The starting design is a 126-residue nanobody that sits against the strands of a PilZ domain-containing protein from Hyphomonas. All structures and outcomes here come from computational prediction, and real binding may differ.

Target sequence: MTTMNRRGRRTQLAETGLIRIGLFRKLQCEIRDVSPGGARIVIPEGAELPEEFRMRLPHFKTPRHCIRRWQCGSETGVEFKQD

Starting nanobody: QVQLVESGGGLVQAGGSLRLSCAASGNISDSYLMGWYRQTPGSQRELVATILMYKGEPAGNTNYVDSVKGRFTISGDNAKNTVYLQMSSLKPEDTAVYYCNLDQIVLFFRIKDNYWGQGTQVTVSS

Co-folded model of the target and the binder:
Amino acid sequence: MTTMNRRGRRTQLAETGLIRIGLFRKLQCEIRDVSPGGARIVIPEGAELPEEFRMRLPHFKTPRHCIRRWQCGSETGVEFKQD
Amino acid sequence: QVQLVESGGGLVQAGGSLRLSCAASGNISDSYLMGWYRQTPGSQRELVATILMYKGEPAGNTNYVDSVKGRFTISGDNAKNTVYLQMSSLKPEDTAVYYCNLDQIVLFFRIKDNYWGQGTQVTVSS
Repeated sequence: MTTMNRRGRRTQLAETGLIRIGLFRKLQCEIRDVSPGGARIVIPEGAELPEEFRMRLPHFKTPRHCIRRWQCGSETGVEFKQD
Repeated sequence: QVQLVESGGGLVQAGGSLRLSCAASGNISDSYLMGWYRQTPGSQRELVATILMYKGEPAGNTNYVDSVKGRFTISGDNAKNTVYLQMSSLKPEDTAVYYCNLDQIVLFFRIKDNYWGQGTQVTVSS
């Protein structure tokens, strides 16, 4: 298991995720921190996320099935569910 | 393991102001979500305001319920692990018990533990 540490490592570099909602909706987000089991992301202000969605991330070969675990303003913690 | 101490509630006339404080102590995670909820008899607790807190860093994003936007401001003092709710332009509808809440965040996404204060009464007379 790869563990990511907030303290000054590349976790401060924003990377882009692509959230897919249904057949037609896509939403870009910033990925602020990533761990094997989930991520902290920033979504556009005013955007709405369902509780579950798929997200394509850099460095992952397939989209992840995500569960929204917490949210504060535009910042959201998501867990990667095993399919 | 985490204790929350609330203060600052009371009785105030409509249009007035109050400042609530909540100090967290104990073994707190590096990231945590802190804030205020309120409850009237017969209703569920409703979110008022939250703020992301980071140990050793300035406080992060905030969130407010629509009914308090522009009137209430949540802020954090990360040196004291304390959050404040500045309540202005108070209305009788703001009368409730206000509860401090803290959610510990680990691995960026997981809520590890959740803590509540004992609650403090805010009463706004017309």

Numbering is sequential along each chain, not by an antibody scheme. In the binder's CDR3, Ile105 and Ile111 rest against target Trp70, while Phe108 and Phe109 hydrogen-bond to it through their backbones. Binder Leu33 in CDR1 and Leu52 in CDR2 cover target Cys72. Each round modifies the template, meaning the best design so far.

Round 1 makes the CDR3 replacement p.Phe108Gly, and the predicted binding verdict is strongly unfavorable. The phenyl ring lies across target Asp33, Val34 and Ser35, and without it the binder cannot be placed reliably. Glycine probably leaves that patch uncovered and makes the loop more flexible.

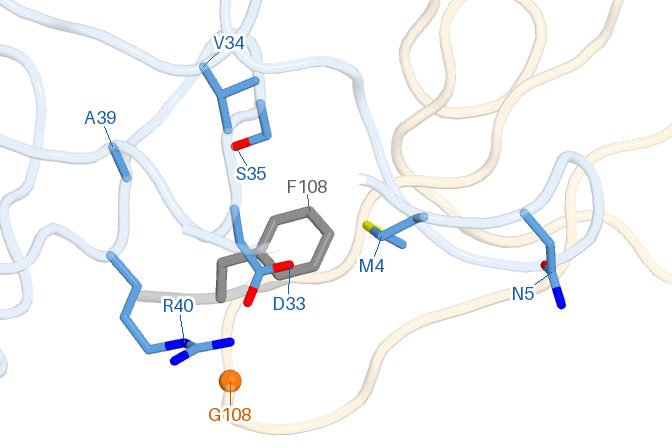
The p.Phe108Gly site, with the old side chain in gray, the new residue in orange and target residues, including Asp33, Val34 and Ser35, in blue. The close-ups each come from a single predicted structure, whose polar contacts are dashed; the text counts only contacts that most of the models share.

Round 2 pairs p.Ile51Met/p.Phe109Trp, and this binder shows a predicted gain in affinity over the template. CDR2 position 51 only grazes target Cys72, before and after. Trp109 keeps phenylalanine's contacts with target Gly37, Gly38, Gly77, Val78 and Glu79 and adds Arg69, while binder Tyr54 picks up target Asp33 and Arg40. A broad ring plausibly suits this glycine-rich surface, though the round cannot separate the two replacements. Both enter the template.

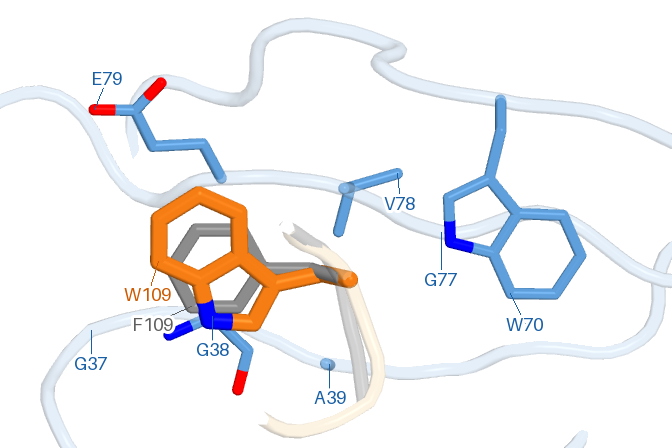
The p.Phe109Trp replacement beside target Gly37, Gly38, Trp70 and Glu79.

The change in round 3 is p.Ile105Leu, and the modelled hold on the target is much looser. Ile105 leans on target Trp70, whereas the leucine variant has no dependable bound position. The two side chains are the same size, so the position of the branch may be what matters.

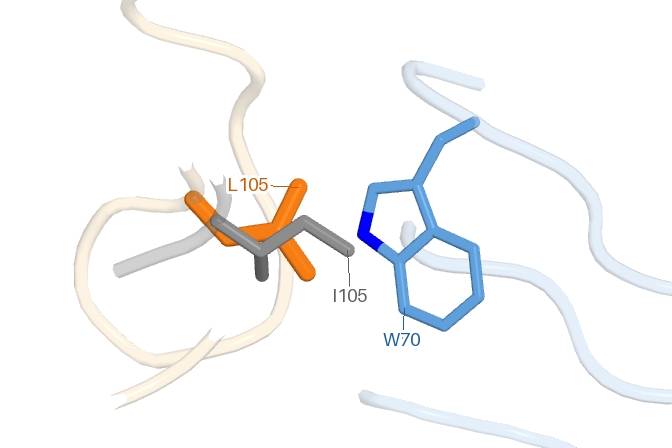
Binder p.Ile105Leu next to target Trp70.

For p.Leu33Phe in round 4, the computed verdict on binding is unfavorable. Either side chain touches target Trp70 and Cys72, but the surroundings shift. Binder Tyr54 trades its hydrogen bond with target Asp33 for one with Glu75, and a backbone hydrogen bond between binder Thr62 and target Gly73 disappears. The bulkier ring may nudge its neighbors out of place.

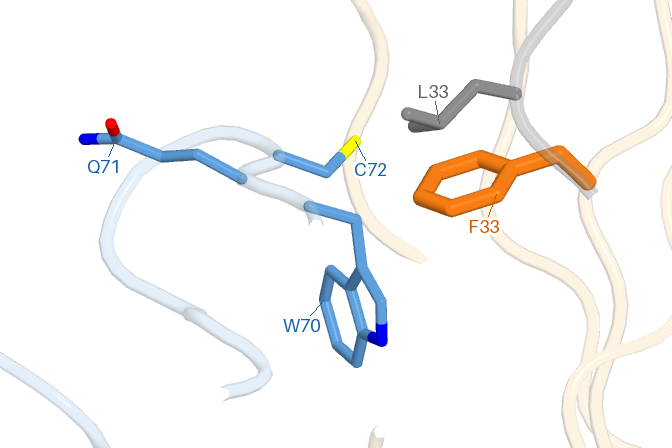
Binder p.Leu33Phe with target Trp70, Gln71 and Cys72.

Compared with the template, round 5's p.Leu52Glu/p.Trp109Phe shows a large loss of predicted affinity. Leu52 normally nestles against target Trp70, Cys72 and Glu75, and Trp109 spans the glycine-rich patch, but the variant yields no trustworthy complex. A negative charge near target Glu75 could be responsible, as could the smaller ring, or both.

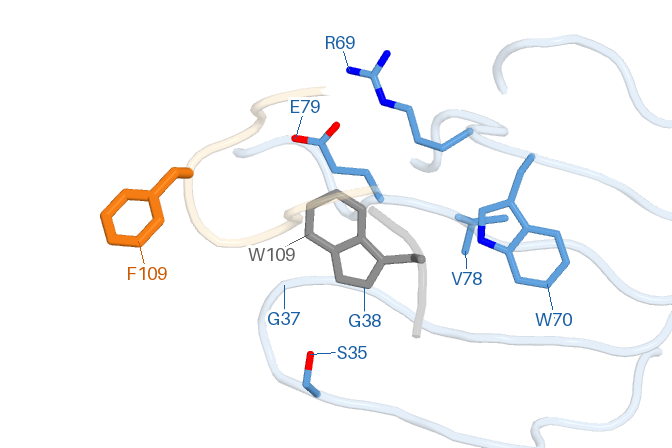
The p.Trp109Phe replacement laid onto the earlier pose, near target Gly37, Gly38 and Arg69.

Round 6 brings p.Arg110Thr in CDR3, and the expected grip is far looser. Arg110 only brushes target Trp70, yet the threonine variant cannot be positioned with confidence. The contacts do not explain this result.

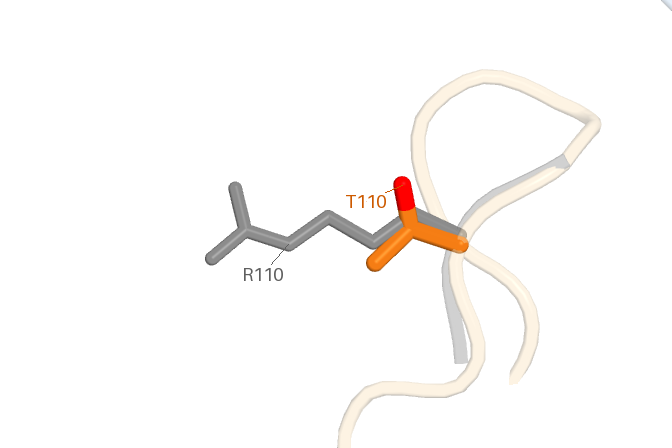
The p.Arg110Thr site, with no target residue close enough to draw.

Looking at p.Phe108Leu in round 7, the predicted binding verdict is very unfavorable. Phenylalanine's packing on target Asp33, Val34 and Ser35 gives way to an uncertain placement of the whole binder. Leucine is also hydrophobic, and with no new contacts to inspect, the cause is unclear.

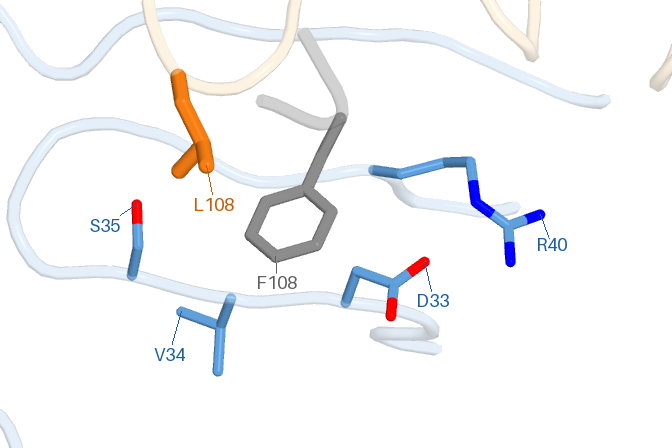
Binder p.Phe108Leu overlaid on the earlier pose, with target Asp33, Val34, Ser35 and Arg40.

In round 8, the binder carrying p.Ile105His falls far below the template in computed affinity. No reliable arrangement replaces isoleucine's contact with target Trp70. Histidine is flatter and more polar, and together with the leucine result, this suggests a need for a particular aliphatic shape.

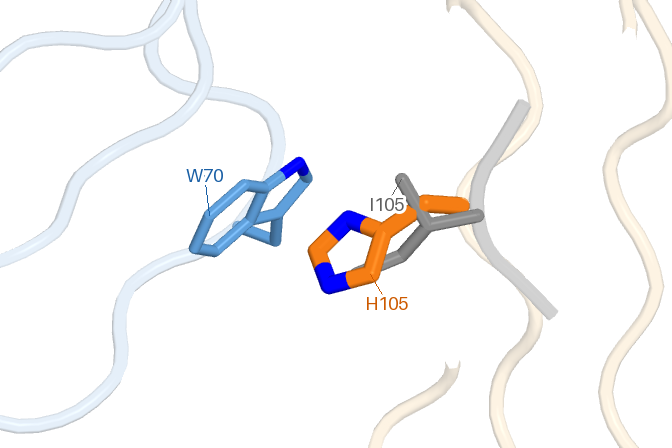
Binder p.Ile105His laid onto the earlier pose beside target Trp70.

Round 9 combines p.Phe108Pro/p.Trp109Tyr, and the predicted hold is looser. Pro108 keeps the old contacts and adds target Gly38, Ala39 and Arg40, while Tyr109 no longer reaches target Arg69. Hydrogen bonds from binder Tyr54 to target Arg40 and from binder Thr62 to target Gly73 also go. Neither replacement can be blamed alone, but wider contact at one position evidently does not guarantee a better design.

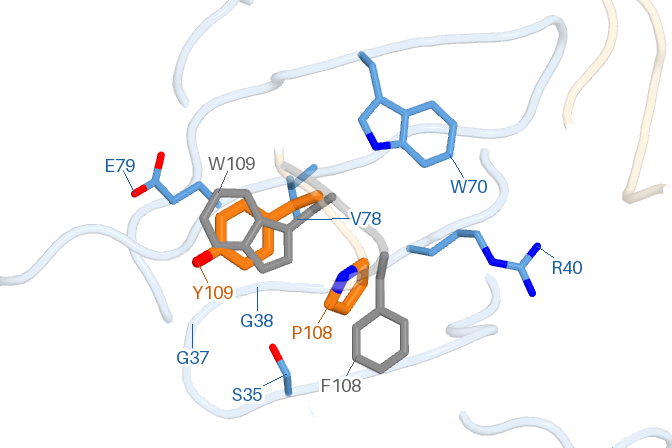
The p.Phe108Pro/p.Trp109Tyr pair among target Ser35, Gly38, Arg40 and Trp70.

With p.Trp109Gly in round 10, the modelled binding verdict is strongly unfavorable. The indole covering target Gly37, Gly38, Arg69 and Gly77 through Glu79 is gone, and no convincing pose remains. Target glycines leave backbone exposed for a flat ring to lie on, and a binder glycine presumably offers too little to cover it.

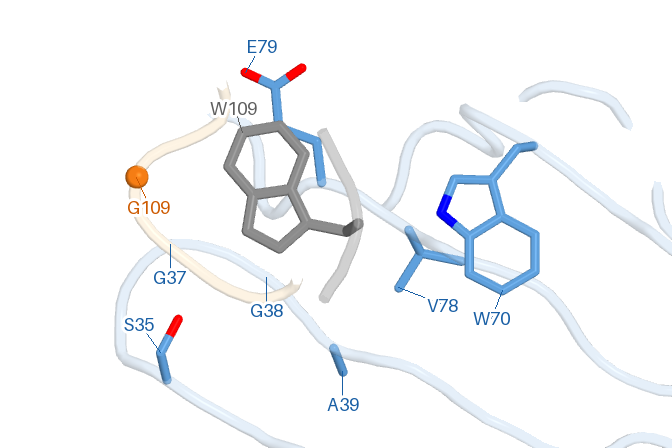
Binder p.Trp109Gly superimposed on the earlier pose, near target Gly37, Gly38 and Val78.

Round 11 tries p.Leu33Ile, which shows a gain in predicted affinity over the template. Isoleucine meets target Trp70 and Cys72 just as leucine does, and binder Asn63 loses its contact with that cysteine. The contacts alone do not explain the gain, though branching closer to the backbone may give a neater fit. Ile33 joins Met51 and Trp109 in the template.

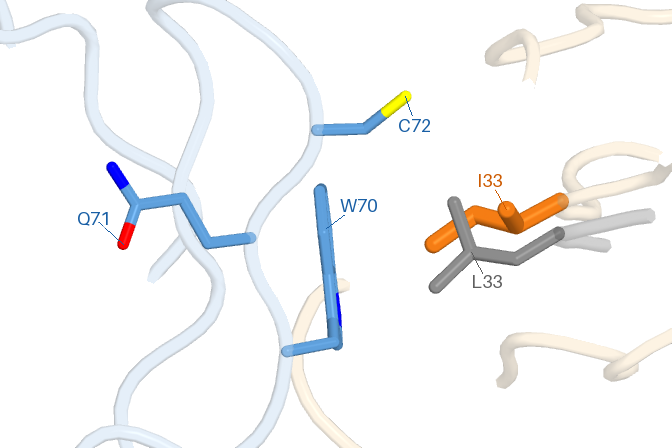
Binder p.Leu33Ile against target Trp70, Gln71 and Cys72.

Round 12 applies p.Trp109Gly to this new template, and the computed hold is much looser. Removing the ring from target Gly37, Gly38 and Gly77 through Glu79 again leaves the binder without a credible placement. The need for a side chain here seems to persist across both backgrounds.

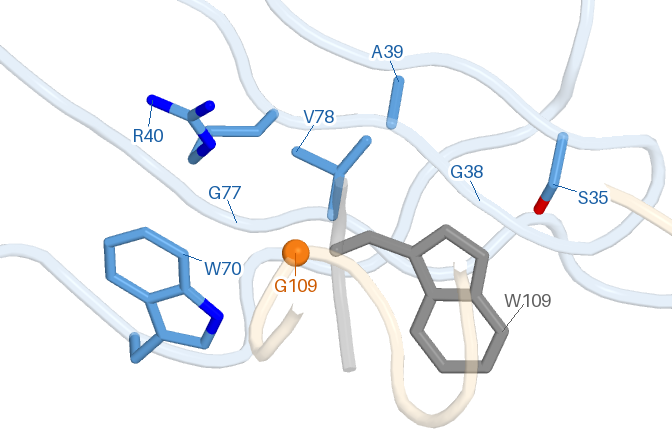
The p.Trp109Gly site with target Gly38, Trp70, Gly77 and Val78.

Round 13 revisits p.Phe108Leu, and the predicted binding verdict is neutral. Leucine retains target Asp33, Val34 and Ser35 and the backbone bond to Trp70, and adds Ala39, while binder Thr62 loses its bond to target Gly73. An aromatic ring therefore seems dispensable here. Only binder Ile33 distinguishes this variant from the one in round 7, and the contacts do not reveal why they fare so differently. The template keeps Phe108.

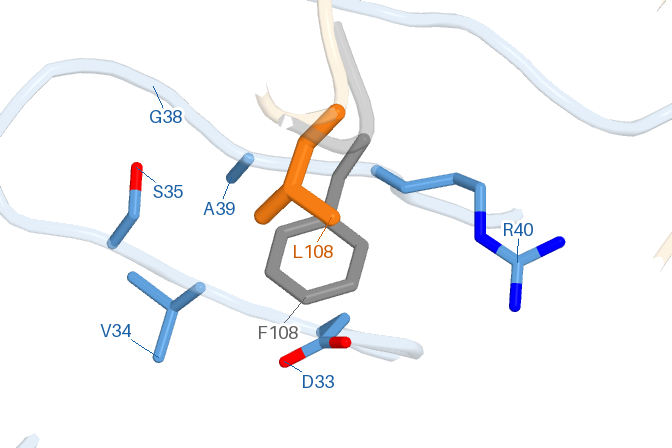
Binder p.Phe108Leu beside target Asp33, Val34, Ser35 and Ala39.

Relative to the template, p.Trp109Phe in round 14 shows a loss of expected affinity. Phenylalanine touches the same target residues as tryptophan and keeps the backbone bond to target Trp70, although the bond from binder Thr62 to target Gly73 is lost. This reversal isolates position 109 and supports a contribution from tryptophan in round 2, perhaps because its larger face covers the same patch more fully.

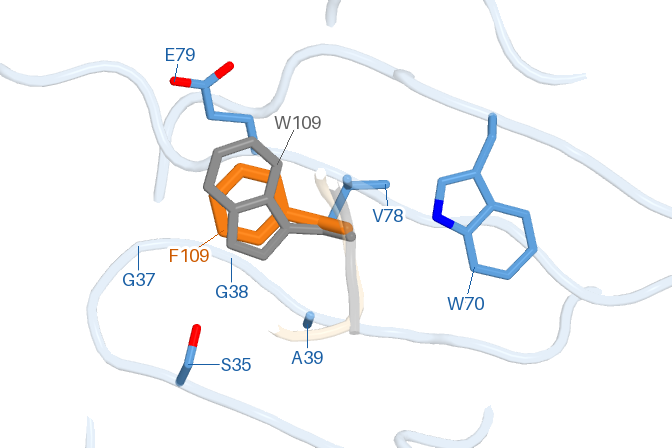
Binder p.Trp109Phe with target Gly37, Gly38, Val78 and Glu79.

The replacement in round 15 is p.Leu52Lys, and the modelled grip is far looser. Leucine sits against target Trp70, Cys72 and Glu75, while the lysine variant finds no well-defined position. A positive charge might seem a good partner for that glutamate, but the site appears to prefer nonpolar packing.

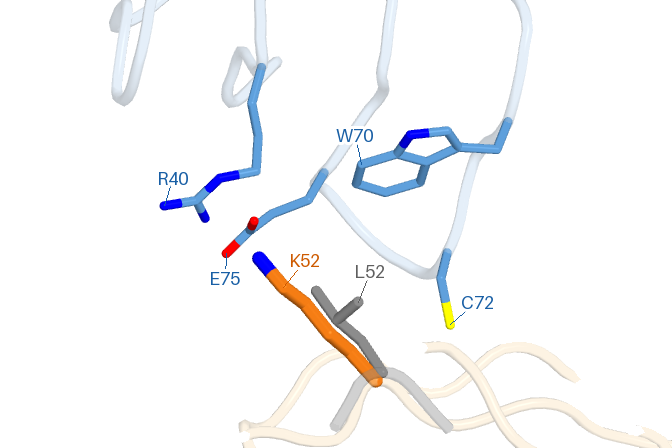
Binder p.Leu52Lys laid onto the earlier pose, with target Arg40, Trp70, Cys72 and Glu75.

For p.Trp109Thr in round 16, the computed binding verdict is very unfavorable. Threonine merely skims target Arg69, Trp70 and Glu79, giving up the packing over the glycines and the backbone bond to Trp70. Binder Thr62 also parts from target Gly73. A short polar side chain probably cannot span this surface.

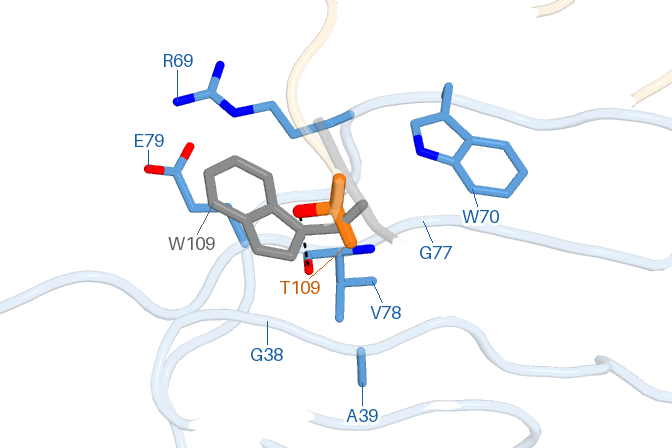
Binder p.Trp109Thr near target Gly38, Arg69, Trp70 and Glu79.

In round 17, the binder with p.Leu52Val shows a steep drop in predicted affinity from the template. Leucine's fit against target Trp70, Cys72 and Glu75 is replaced by an unresolved pose. Valine is nonpolar but shorter, so this position likely needs reach as well as hydrophobicity.

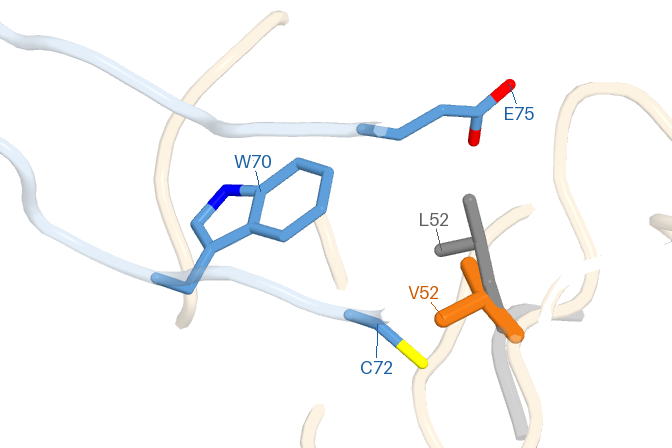
Binder p.Leu52Val facing target Trp70, Cys72 and Glu75.

Round 18 makes p.Phe108Val, and the predicted hold is much tighter. Valine keeps target Asp33, Ser35 and the backbone bond to Trp70, and exchanges Val34 for Ala39 and Arg40. In CDR2, Tyr54 now packs against target Asp33 and Lys55 forms a salt bridge with it, although binder Thr62 loses target Gly73 and binder Trp109 loses target Gly77. The compact, branched side chain may steady the loop while leaving room for CDR2 to approach. Val108 is carried forward.

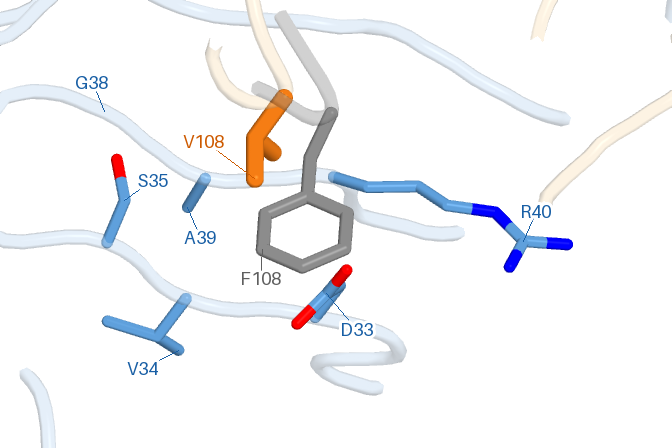
Binder p.Phe108Val among target Asp33, Ser35, Ala39 and Arg40.

The best design overall carries p.Leu33Ile/p.Ile51Met/p.Phe108Val/p.Phe109Trp. It has a confidently modelled interface and is predicted to bind far better than the starting nanobody.

Final sequence: QVQLVESGGGLVQAGGSLRLSCAASGNISDSYIMGWYRQTPGSQRELVATMLMYKGEPAGNTNYVDSVKGRFTISGDNAKNTVYLQMSSLKPEDTAVYYCNLDQIVLVWRIKDNYWGQGTQVTVSS

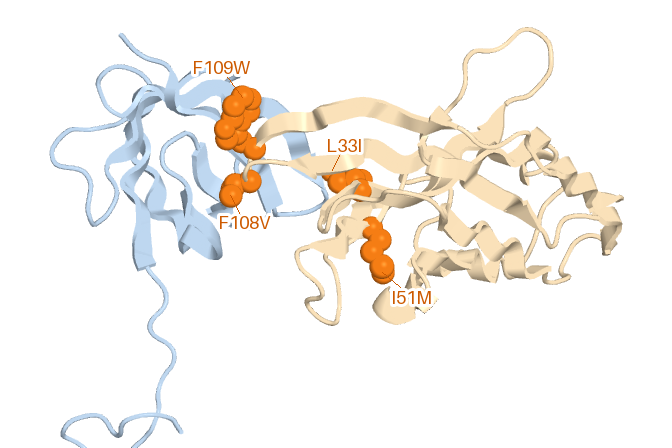
The whole final complex, with the target in pale blue, the binder in pale orange and side chains that differ from the start as orange spheres.

Against this target, the predictions favor closely fitted aliphatic side chains around its Trp70 and Cys72, supplied by binder Ile33, Leu52 and Ile105, alongside the untested Ile111. They favor a broad aromatic face at binder position 109, with tryptophan the best of those tried, over target Gly37 and Gly38. Next door at 108, they prefer a compact valine. A polar rim completes the modelled interface, with binder Tyr54, Lys55 and Glu57 engaging target Asp33 and Arg40, though none of these is varied and Met51 is never tested alone.

On the binder, the predictions argue against glycine at 108, smaller residues at 109, a charged or shortened side chain at 52, phenylalanine at 33, and leucine or histidine at 105. They also favor keeping Arg110 over threonine, even though it hardly meets the target.